# Tuning a nanobody against a Dickeya acetyltransferase

The starting design is a nanobody that rests its three binding loops, the CDRs, against a GNAT family acetyltransferase from Dickeya. All structures and outcomes here are computed, not measured in the lab.

Target: MMERLSHHNMIEYYQQHALFWDSERHHEILTTNDTTTIYYNDEIIGFFCLKTDINASFCWIKDLQLYPEWRNYGIGKWVLETIESTCRQQHLCWLRLCVFINSPALALYYRHGFVLVDENTGILRLEKQLSSSCPVNRQEK

Starting nanobody: QVQLQESGGGLVQAGGSLRLSCAVSGISVSTSVMYWYRQAPGKQRELVAIILSSGETAYADSAKGRFTISRDNTKNTVYLQMDNLKPEDTAVYYCNAFRRRRHYWGQGTQVTVSS

Predicted complex (target, then binder):
């Protein structure tokens, strides 16, 4: 169910960037990380998947998907703010993600203070510092 | 030393056009990620357009269909063509370059669109 939603939403972007969709690897990512289902009025509307490293003080948004009929209602903003709040409660310093340059979510991330820290073949690695007391960025390139 | 210098701003009537330029020295636009941002008074700075070193582009929703980012690698210059300008496009426009994990900013150029 979740892998099929990710495939549906992302396959065109993968193809545009000459990437192959690997369903088995995607399933492994969803099962080995913290995956949360999003509900509205008892209806499943999407999910997100987080990888947290307390020692390195970061959280990666490994996947964030909404069913197409639930887009453009401000839900993406709400989900992102919820993830940020969760990370701040865990005292994490860094929130990270990768996004395709032509994703409609790109502007949302920039509006929320994400900054480009790496680019490769149209895939942007974005990062947001969640605390002013995090003086050293230990991001691996 | 890396420098970015914006130009081409000014006062224009609604419906009009402007072309902004960002002259870059110290780094090559052909190997950088180049941006246009804007900031209106009392508002947060917002993304307008991106061009990757590959030439691939993306736009904020407010700019799609009206603005075009481009570059001239021989002049080491990035452009923003702005058509069908509206009063809400009034802002200081900033050029930004990303190369080797660093961002470089220009000083900005004012665009004012009168009704």
């Amino acid at each position: 169910m979740m892998e099929r939603l990710s495939h549906h939403n992302m396959i065109e972007y993968y193809q545009q960037h000459a990437l192959f969709w690997d369903s088995e690897r995607h399933h492994e990512i969803l099962t080995t990380n913290d995956t949360t289902t999003i509900y509205y009025n008892d209806e499943i509307i999407g999910f997100f998947c987080l990888k947290t490293d307390i020692n390195a003080s970061f959280c990666w948004i490994k996947d964030l998907q909404l069913y197409p009929e639930w887009r453009n209602y401000g839900i993406g903003k709400w989900v992102l703010e919820t993830i940020e709040s969760t990370c701040r409660q865990q005292h994490l310093c860094w929130l990270r993600l990768c996004v395709f340059i032509n994703s409609p979510a790109l502007a949302l991330y920039y509006r929320h203070g994400f900054v480009l820290v790496d680019e490769n073949t149209g895939i942007l690695r974005l990062e947001k510092q969640l605390s002013s007391s995090c003086p050293v960025n230990r991001q691996e390139k | 030393q890396v420098q970015l210098q914006e130009s081409g701003g000014g006062l224009v009537q609604a419906g009009g056009s402007l072309r902004l330029s960002c002259a870059v020295s110290g780094i090559s636009v052909s190997t950088s990620v180049m941006y246009w941002y804007r900031q209106a008074p009392g508002k947060q700075r917002e993304l307008v357009a991106i061009i990757l070193s590959s030439g691939e582009t993306a736009y904020a929703d407010s700019a799609k269909g009206r603005f075009t980012i481009s570059r001239d690698n021989t002049k080491n210059t990035v452009y923003l063509q702005m058509d069908n300008l509206k009063p809400e496009d009034t802002a200081v426009y900033y050029c930004n370059a990303f190369r080797r994990r660093r961002h470089y900013w220009g000083q900005g150029t004012q665009v004012t669109v009168s009704s």

Numbering runs sequentially along each chain, without an antibody scheme. CDR1 meets the target's Tyr110, Leu116 and Glu119, CDR2 gathers around its loop residue Ile101, and CDR3 lies along its strand from Leu116 to Asp118. Each step changes the parent, the best nanobody so far.

## 1. What do tyrosine 35 to phenylalanine and threonine 57 to serine do?

Tyr35 in CDR1 hydrogen-bonds to target Tyr110 and packs against it and Leu116. Thr57 in CDR2 grazes target Ile101.

Prediction: The pair scores above the parent and is kept. Phe35 loses the hydrogen bond but retains the packing, while Ser57 stays peripheral. The hydroxyl at 35 seems dispensable, though either change could explain the gain.

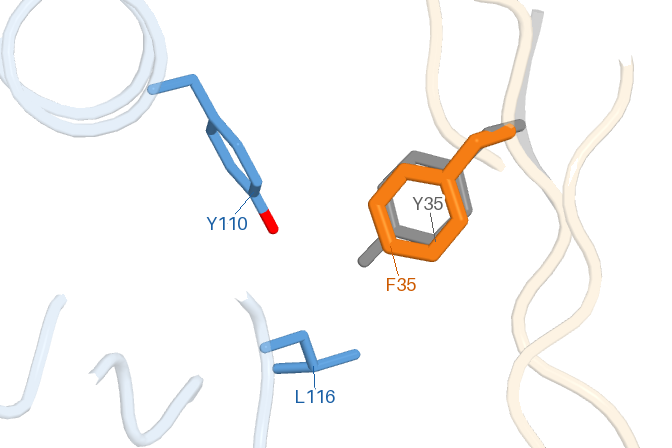
Tyrosine 35 (old, gray) to phenylalanine (new, orange), with target Tyr110 and Leu116 in blue. Only one of the repeated predictions is pictured each time, with dashes for its possible hydrogen bonds; the text goes by what most predictions agree on, which may be fewer bonds.

## 2. How do leucine 52 to methionine and phenylalanine 98 to tyrosine fare?

Leu52 in CDR2 touches target Ile101 and Glu119. Phe98 in CDR3 covers target Leu116, Val117 and Asp118.

Prediction: This variant scores far below the parent, with no reliable pose. A more flexible chain or an added hydroxyl might disturb close packing.

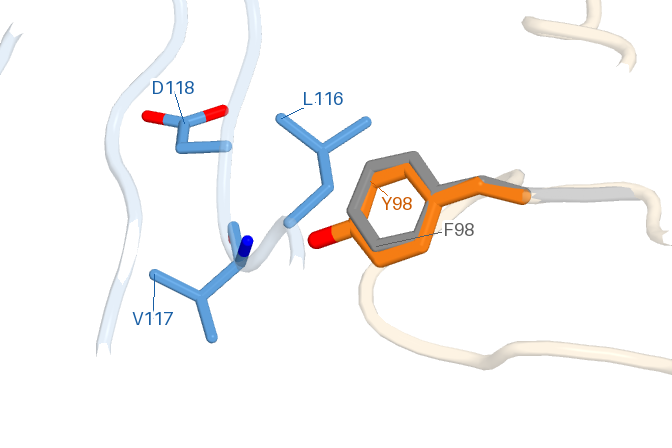
Phenylalanine 98 to tyrosine, overlaid on the parent's pose beside target Leu116, Val117 and Asp118.

## 3. What about phenylalanine 35 to tyrosine and alanine 58 to glycine?

Phe35 sits against target Tyr110 and Leu116, and Ala58 in CDR2 against target Ile101.

Prediction: The score falls far below the parent's, and the nanobody's placement is uncertain. Since the starting design accommodates Tyr35, suspicion leans toward glycine, which removes a methyl group and loosens the backbone.

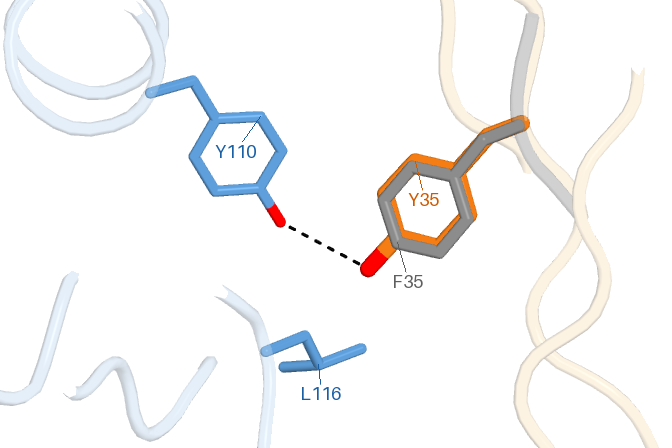
Phenylalanine 35 to tyrosine, near target Tyr110 and Leu116.

## 4. What follows from phenylalanine 98 to tyrosine and arginine 101 to valine?

Phe98 lies on the target strand, while the nanobody's Arg101, also in CDR3, just brushes target Val117.

Prediction: Far below the parent, without a dependable pose. Both Tyr98 variants behave this way, hinting that the hydroxyl fits poorly, but neither tests it alone.

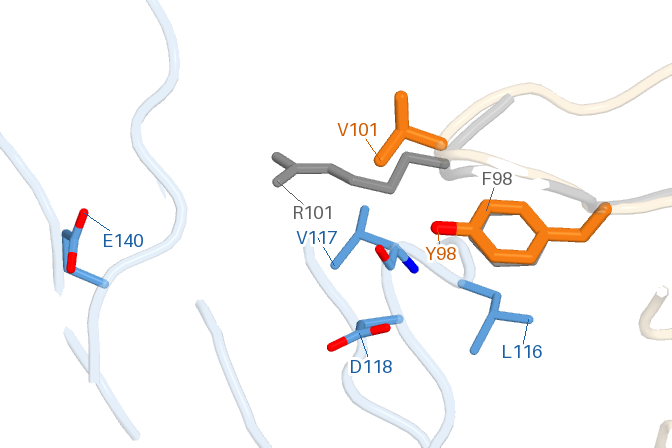
Phenylalanine 98 to tyrosine and arginine 101 to valine, with target Leu116, Val117, Asp118 and Glu140.

## 5. What do serine 32 to alanine and arginine 100 to aspartate do?

Neither Ser32 in CDR1 nor Arg100 in CDR3 touches the target consistently.

Prediction: The pair scores about level with the parent, which stays. The new residues also lack steady contacts, probably why even a charge reversal matters little.

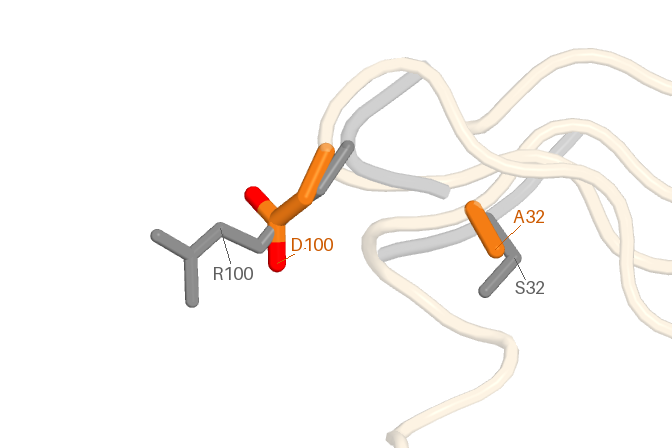
Serine 32 to alanine and arginine 100 to aspartate, with no target residue near enough to draw.

## 6. How do leucine 52 to isoleucine and alanine 58 to asparagine fare?

Both old residues lean on target Ile101, and Leu52 also reaches target Glu119.

Prediction: Scoring above the parent, this design replaces it. Ile52 keeps the same partners. Asn58 hydrogen-bonds to the target backbone at Ile101 and Ser103 and touches target Leu106. Elsewhere, nanobody Asp61 gains a salt bridge to target Arg111. An amide suits exposed loop backbone and may explain the gain, though isoleucine could contribute.

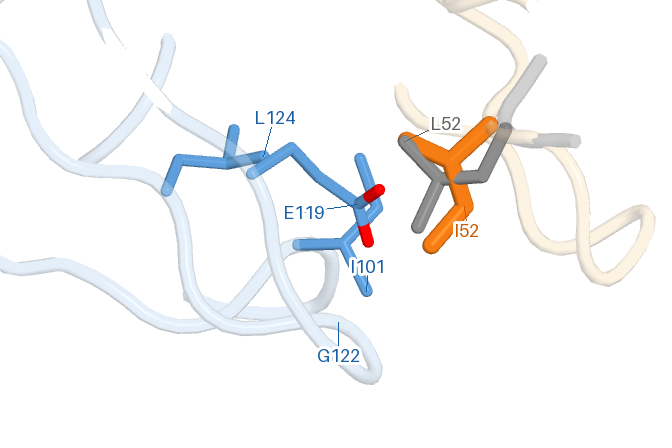
Leucine 52 to isoleucine, among target Ile101, Glu119, Gly122 and Leu124.

## 7. What about phenylalanine 35 to tryptophan and serine 53 to isoleucine?

Phe35 contacts target Tyr110 and Leu116. Ser53 in CDR2 hardly reaches target Glu119.

Prediction: The result lands far below the parent, and no clear pose emerges. Both replacements add bulk, so crowding is plausible.

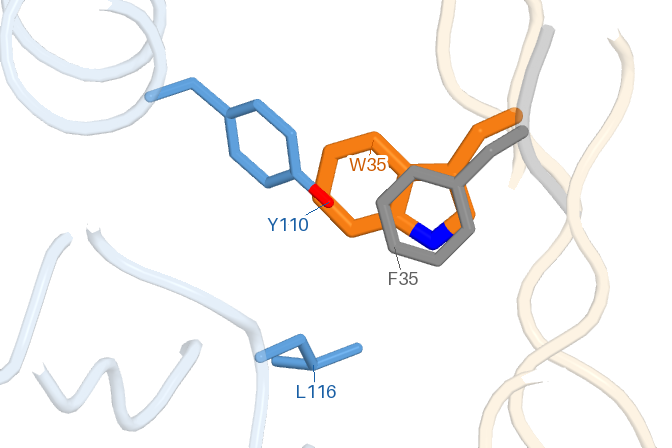
Phenylalanine 35 to tryptophan, beside target Tyr110 and Leu116.

## 8. What comes of glutamate 56 to arginine and asparagine 58 to serine?

Glu56 in CDR2 rests on target Ile101. Asn58 bonds to the target loop's backbone and touches its Leu106.

Prediction: Together they score below the parent. Arg56 hydrogen-bonds to target His17, and nanobody Leu47 picks up target Leu106. Ser58 keeps the bond to target Ile101 but not Ser103, and the Asp61 salt bridge disappears. Serine may be too short to span the loop, although arginine could share the cost.

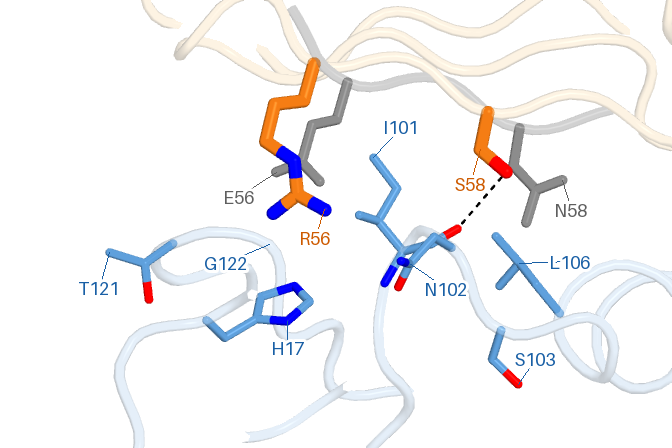
Glutamate 56 to arginine and asparagine 58 to serine, with target residues including His17, Ile101, Ser103 and Leu106.

## 9. What does glutamate 56 to methionine do?

The parent's Glu56 packs against target Ile101.

Prediction: The score is essentially unchanged, and the parent stays. Met56 touches target His17, Ile101 and Asn102, so neither broader contact nor the negative charge appears decisive here.

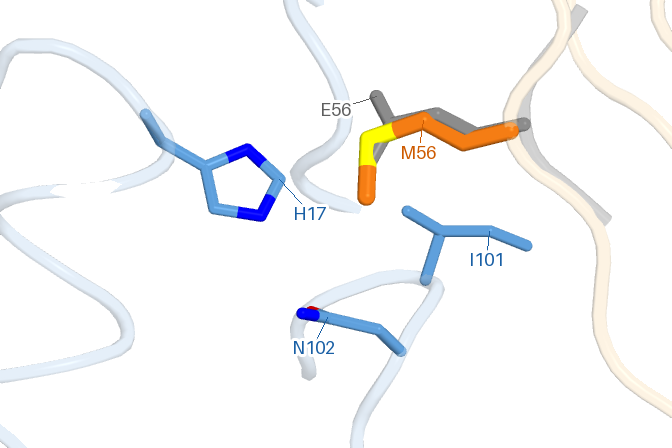
Glutamate 56 to methionine, near target His17, Ile101 and Asn102.

## 10. How does phenylalanine 35 to histidine fare?

Phe35 presents a nonpolar ring to target Tyr110 and Leu116.

Prediction: Histidine scores above the parent and is carried forward. It packs against and hydrogen-bonds to target Tyr110, giving up Leu116. Nanobody Tyr37 now meets target Tyr110 and nanobody His103 meets target Val115, while the Asp61 salt bridge is lost. Tyrosine at 35 also hydrogen-bonds, so the advantage may lie in doing so from a smaller ring that lets neighbors settle closer.

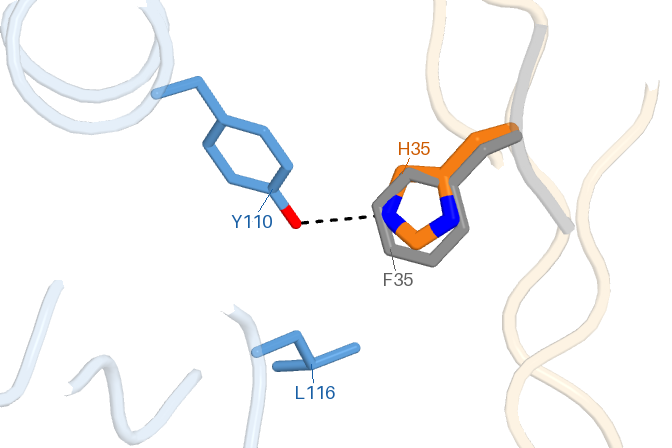
Phenylalanine 35 to histidine, with target Tyr110 and Leu116.

## 11. What about serine 32 to alanine and histidine 103 to asparagine?

Ser32 has no regular target partner. His103 in CDR3 touches target Val115 and hydrogen-bonds to the backbone of target Leu116.

Prediction: This variant roughly ties the parent and is not kept. Neither new residue holds a target contact, suggesting that those of His103 are dispensable.

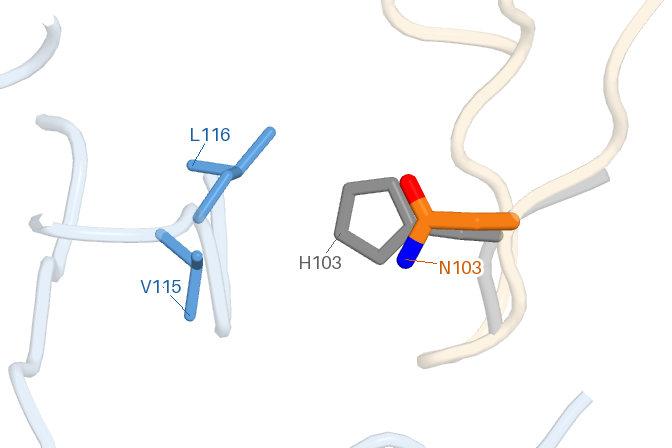
Histidine 103 to asparagine, beside target Val115 and Leu116.

## 12. What follows from histidine 35 to arginine and isoleucine 52 to threonine?

His35 bonds to target Tyr110, and Ile52 lies against target Ile101 and Glu119.

Prediction: The pair scores far below the parent and cannot be placed with confidence. Long, charged arginine may not fit where a ring does, and threonine offers less nonpolar surface.

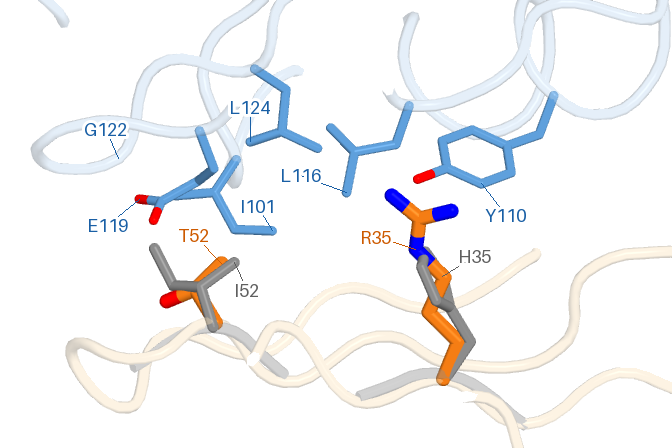
Histidine 35 to arginine and isoleucine 52 to threonine, overlaid on the parent's pose near target Ile101, Tyr110, Leu116 and Glu119.

## 13. What do tyrosine 59 to isoleucine and histidine 103 to leucine do?

Tyr59 in CDR2 skims target Ala107, while His103 engages target Val115 and Leu116.

Prediction: The score drops far below the parent's. Neither replacement makes steady contact, and nanobody Asn58 loses its packing with target Leu106. Losing the His103 contacts costs little in step 11, so contacts alone hardly explain this. Tyr59 might support CDR2's shape.

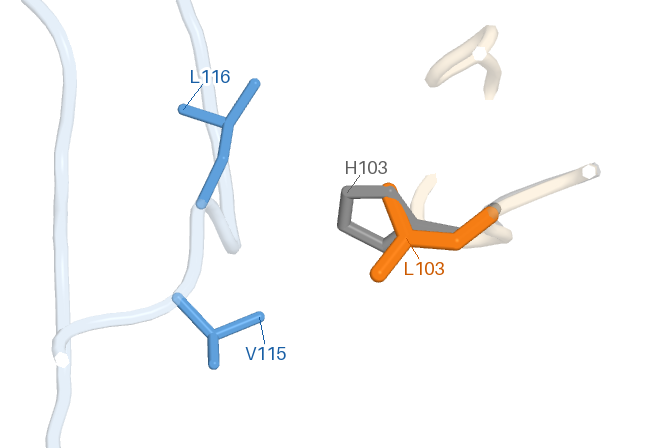
Histidine 103 to leucine, near target Val115 and Leu116.

## 14. What comes of valine 33 to leucine and arginine 101 to methionine?

Val33 in CDR1 sits against target Leu116 and Glu119. Nanobody Arg101 grazes target Val117.

Prediction: This design scores far below the parent. Leu33 keeps both partners and Met101 reaches target Asp118 and Gln139, but Ile52 parts from target Glu119 and His103 from target Val115. The larger leucine may wedge the surfaces apart, though methionine's role is unresolved.

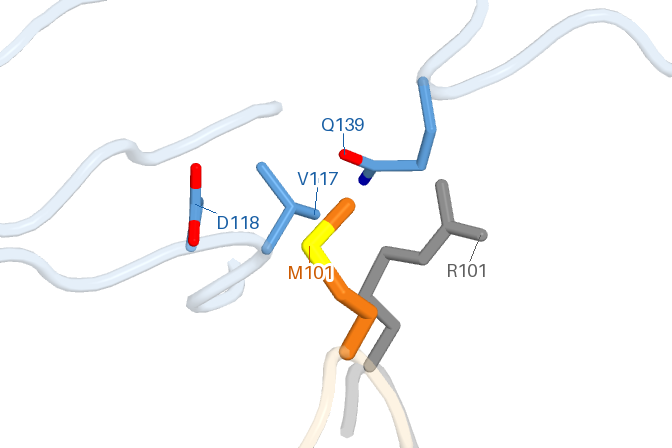
Arginine 101 to methionine, with target Val117, Asp118 and Gln139.

## 15. What does isoleucine 52 to glutamate do?

Ile52 offers a nonpolar surface to target Ile101 and Glu119.

Prediction: Glutamate scores below the parent. It packs against target Ile101 and Gly122 but puts a negative charge near target Glu119. Repulsion likely outweighs the new hydrogen bonds from nanobody Glu56 to target His17 and Asn102.

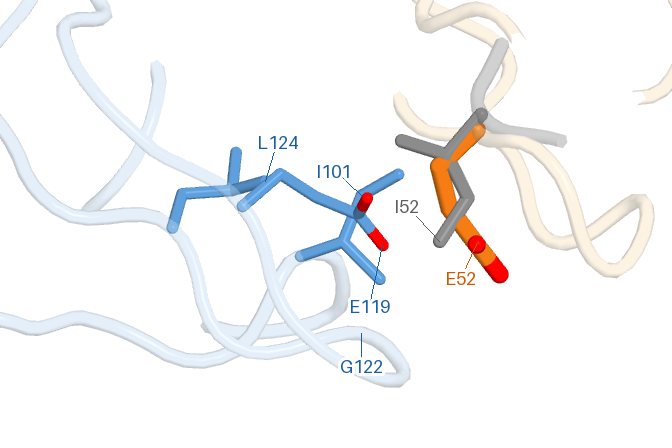
Isoleucine 52 to glutamate, among target Ile101, Glu119, Gly122 and Leu124.

## What this target wants

The best design comes from step 10. Carrying His35, Ile52, Ser57 and Asn58, it scores far above the start and has a confidently predicted interface.

Final nanobody: QVQLQESGGGLVQAGGSLRLSCAVSGISVSTSVMHWYRQAPGKQRELVAIIISSGESNYADSAKGRFTISRDNTKNTVYLQMDNLKPEDTAVYYCNAFRRRRHYWGQGTQVTVSS

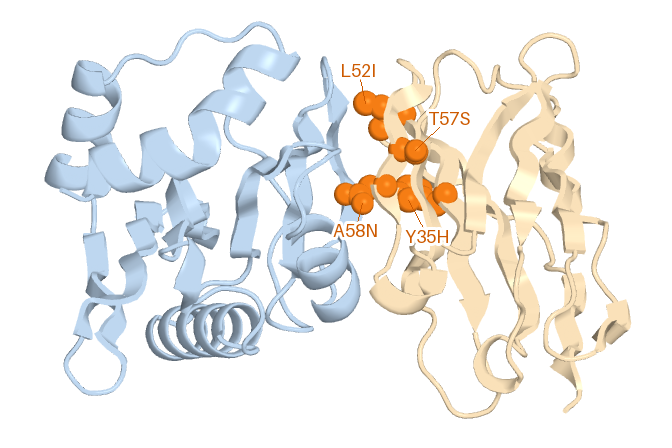
The final complex, with the target pale blue, the nanobody pale orange and side chains that differ from the start as orange spheres.

The predictions favor a compact, hydrogen-bonding ring at nanobody position 35, joining framework Tyr37 and Leu47 around target Tyr110. Histidine there is the only gain traced to a single change. Around target Ile101, they favor nonpolar packing from Ile50 and Ile52, plus an amide at 58 that reaches the loop backbone. Along the target strand, the best design retains small Val33 and nonpolar Phe98. Nanobody positions 32, 56 and 100 look more forgiving.

The clearest thing to avoid is negative charge at 52, beside target Glu119. Paired changes also argue, less directly, against extra bulk at 33, tryptophan or arginine at 35, glycine or serine at 58, replacing Tyr59, and tyrosine at 98.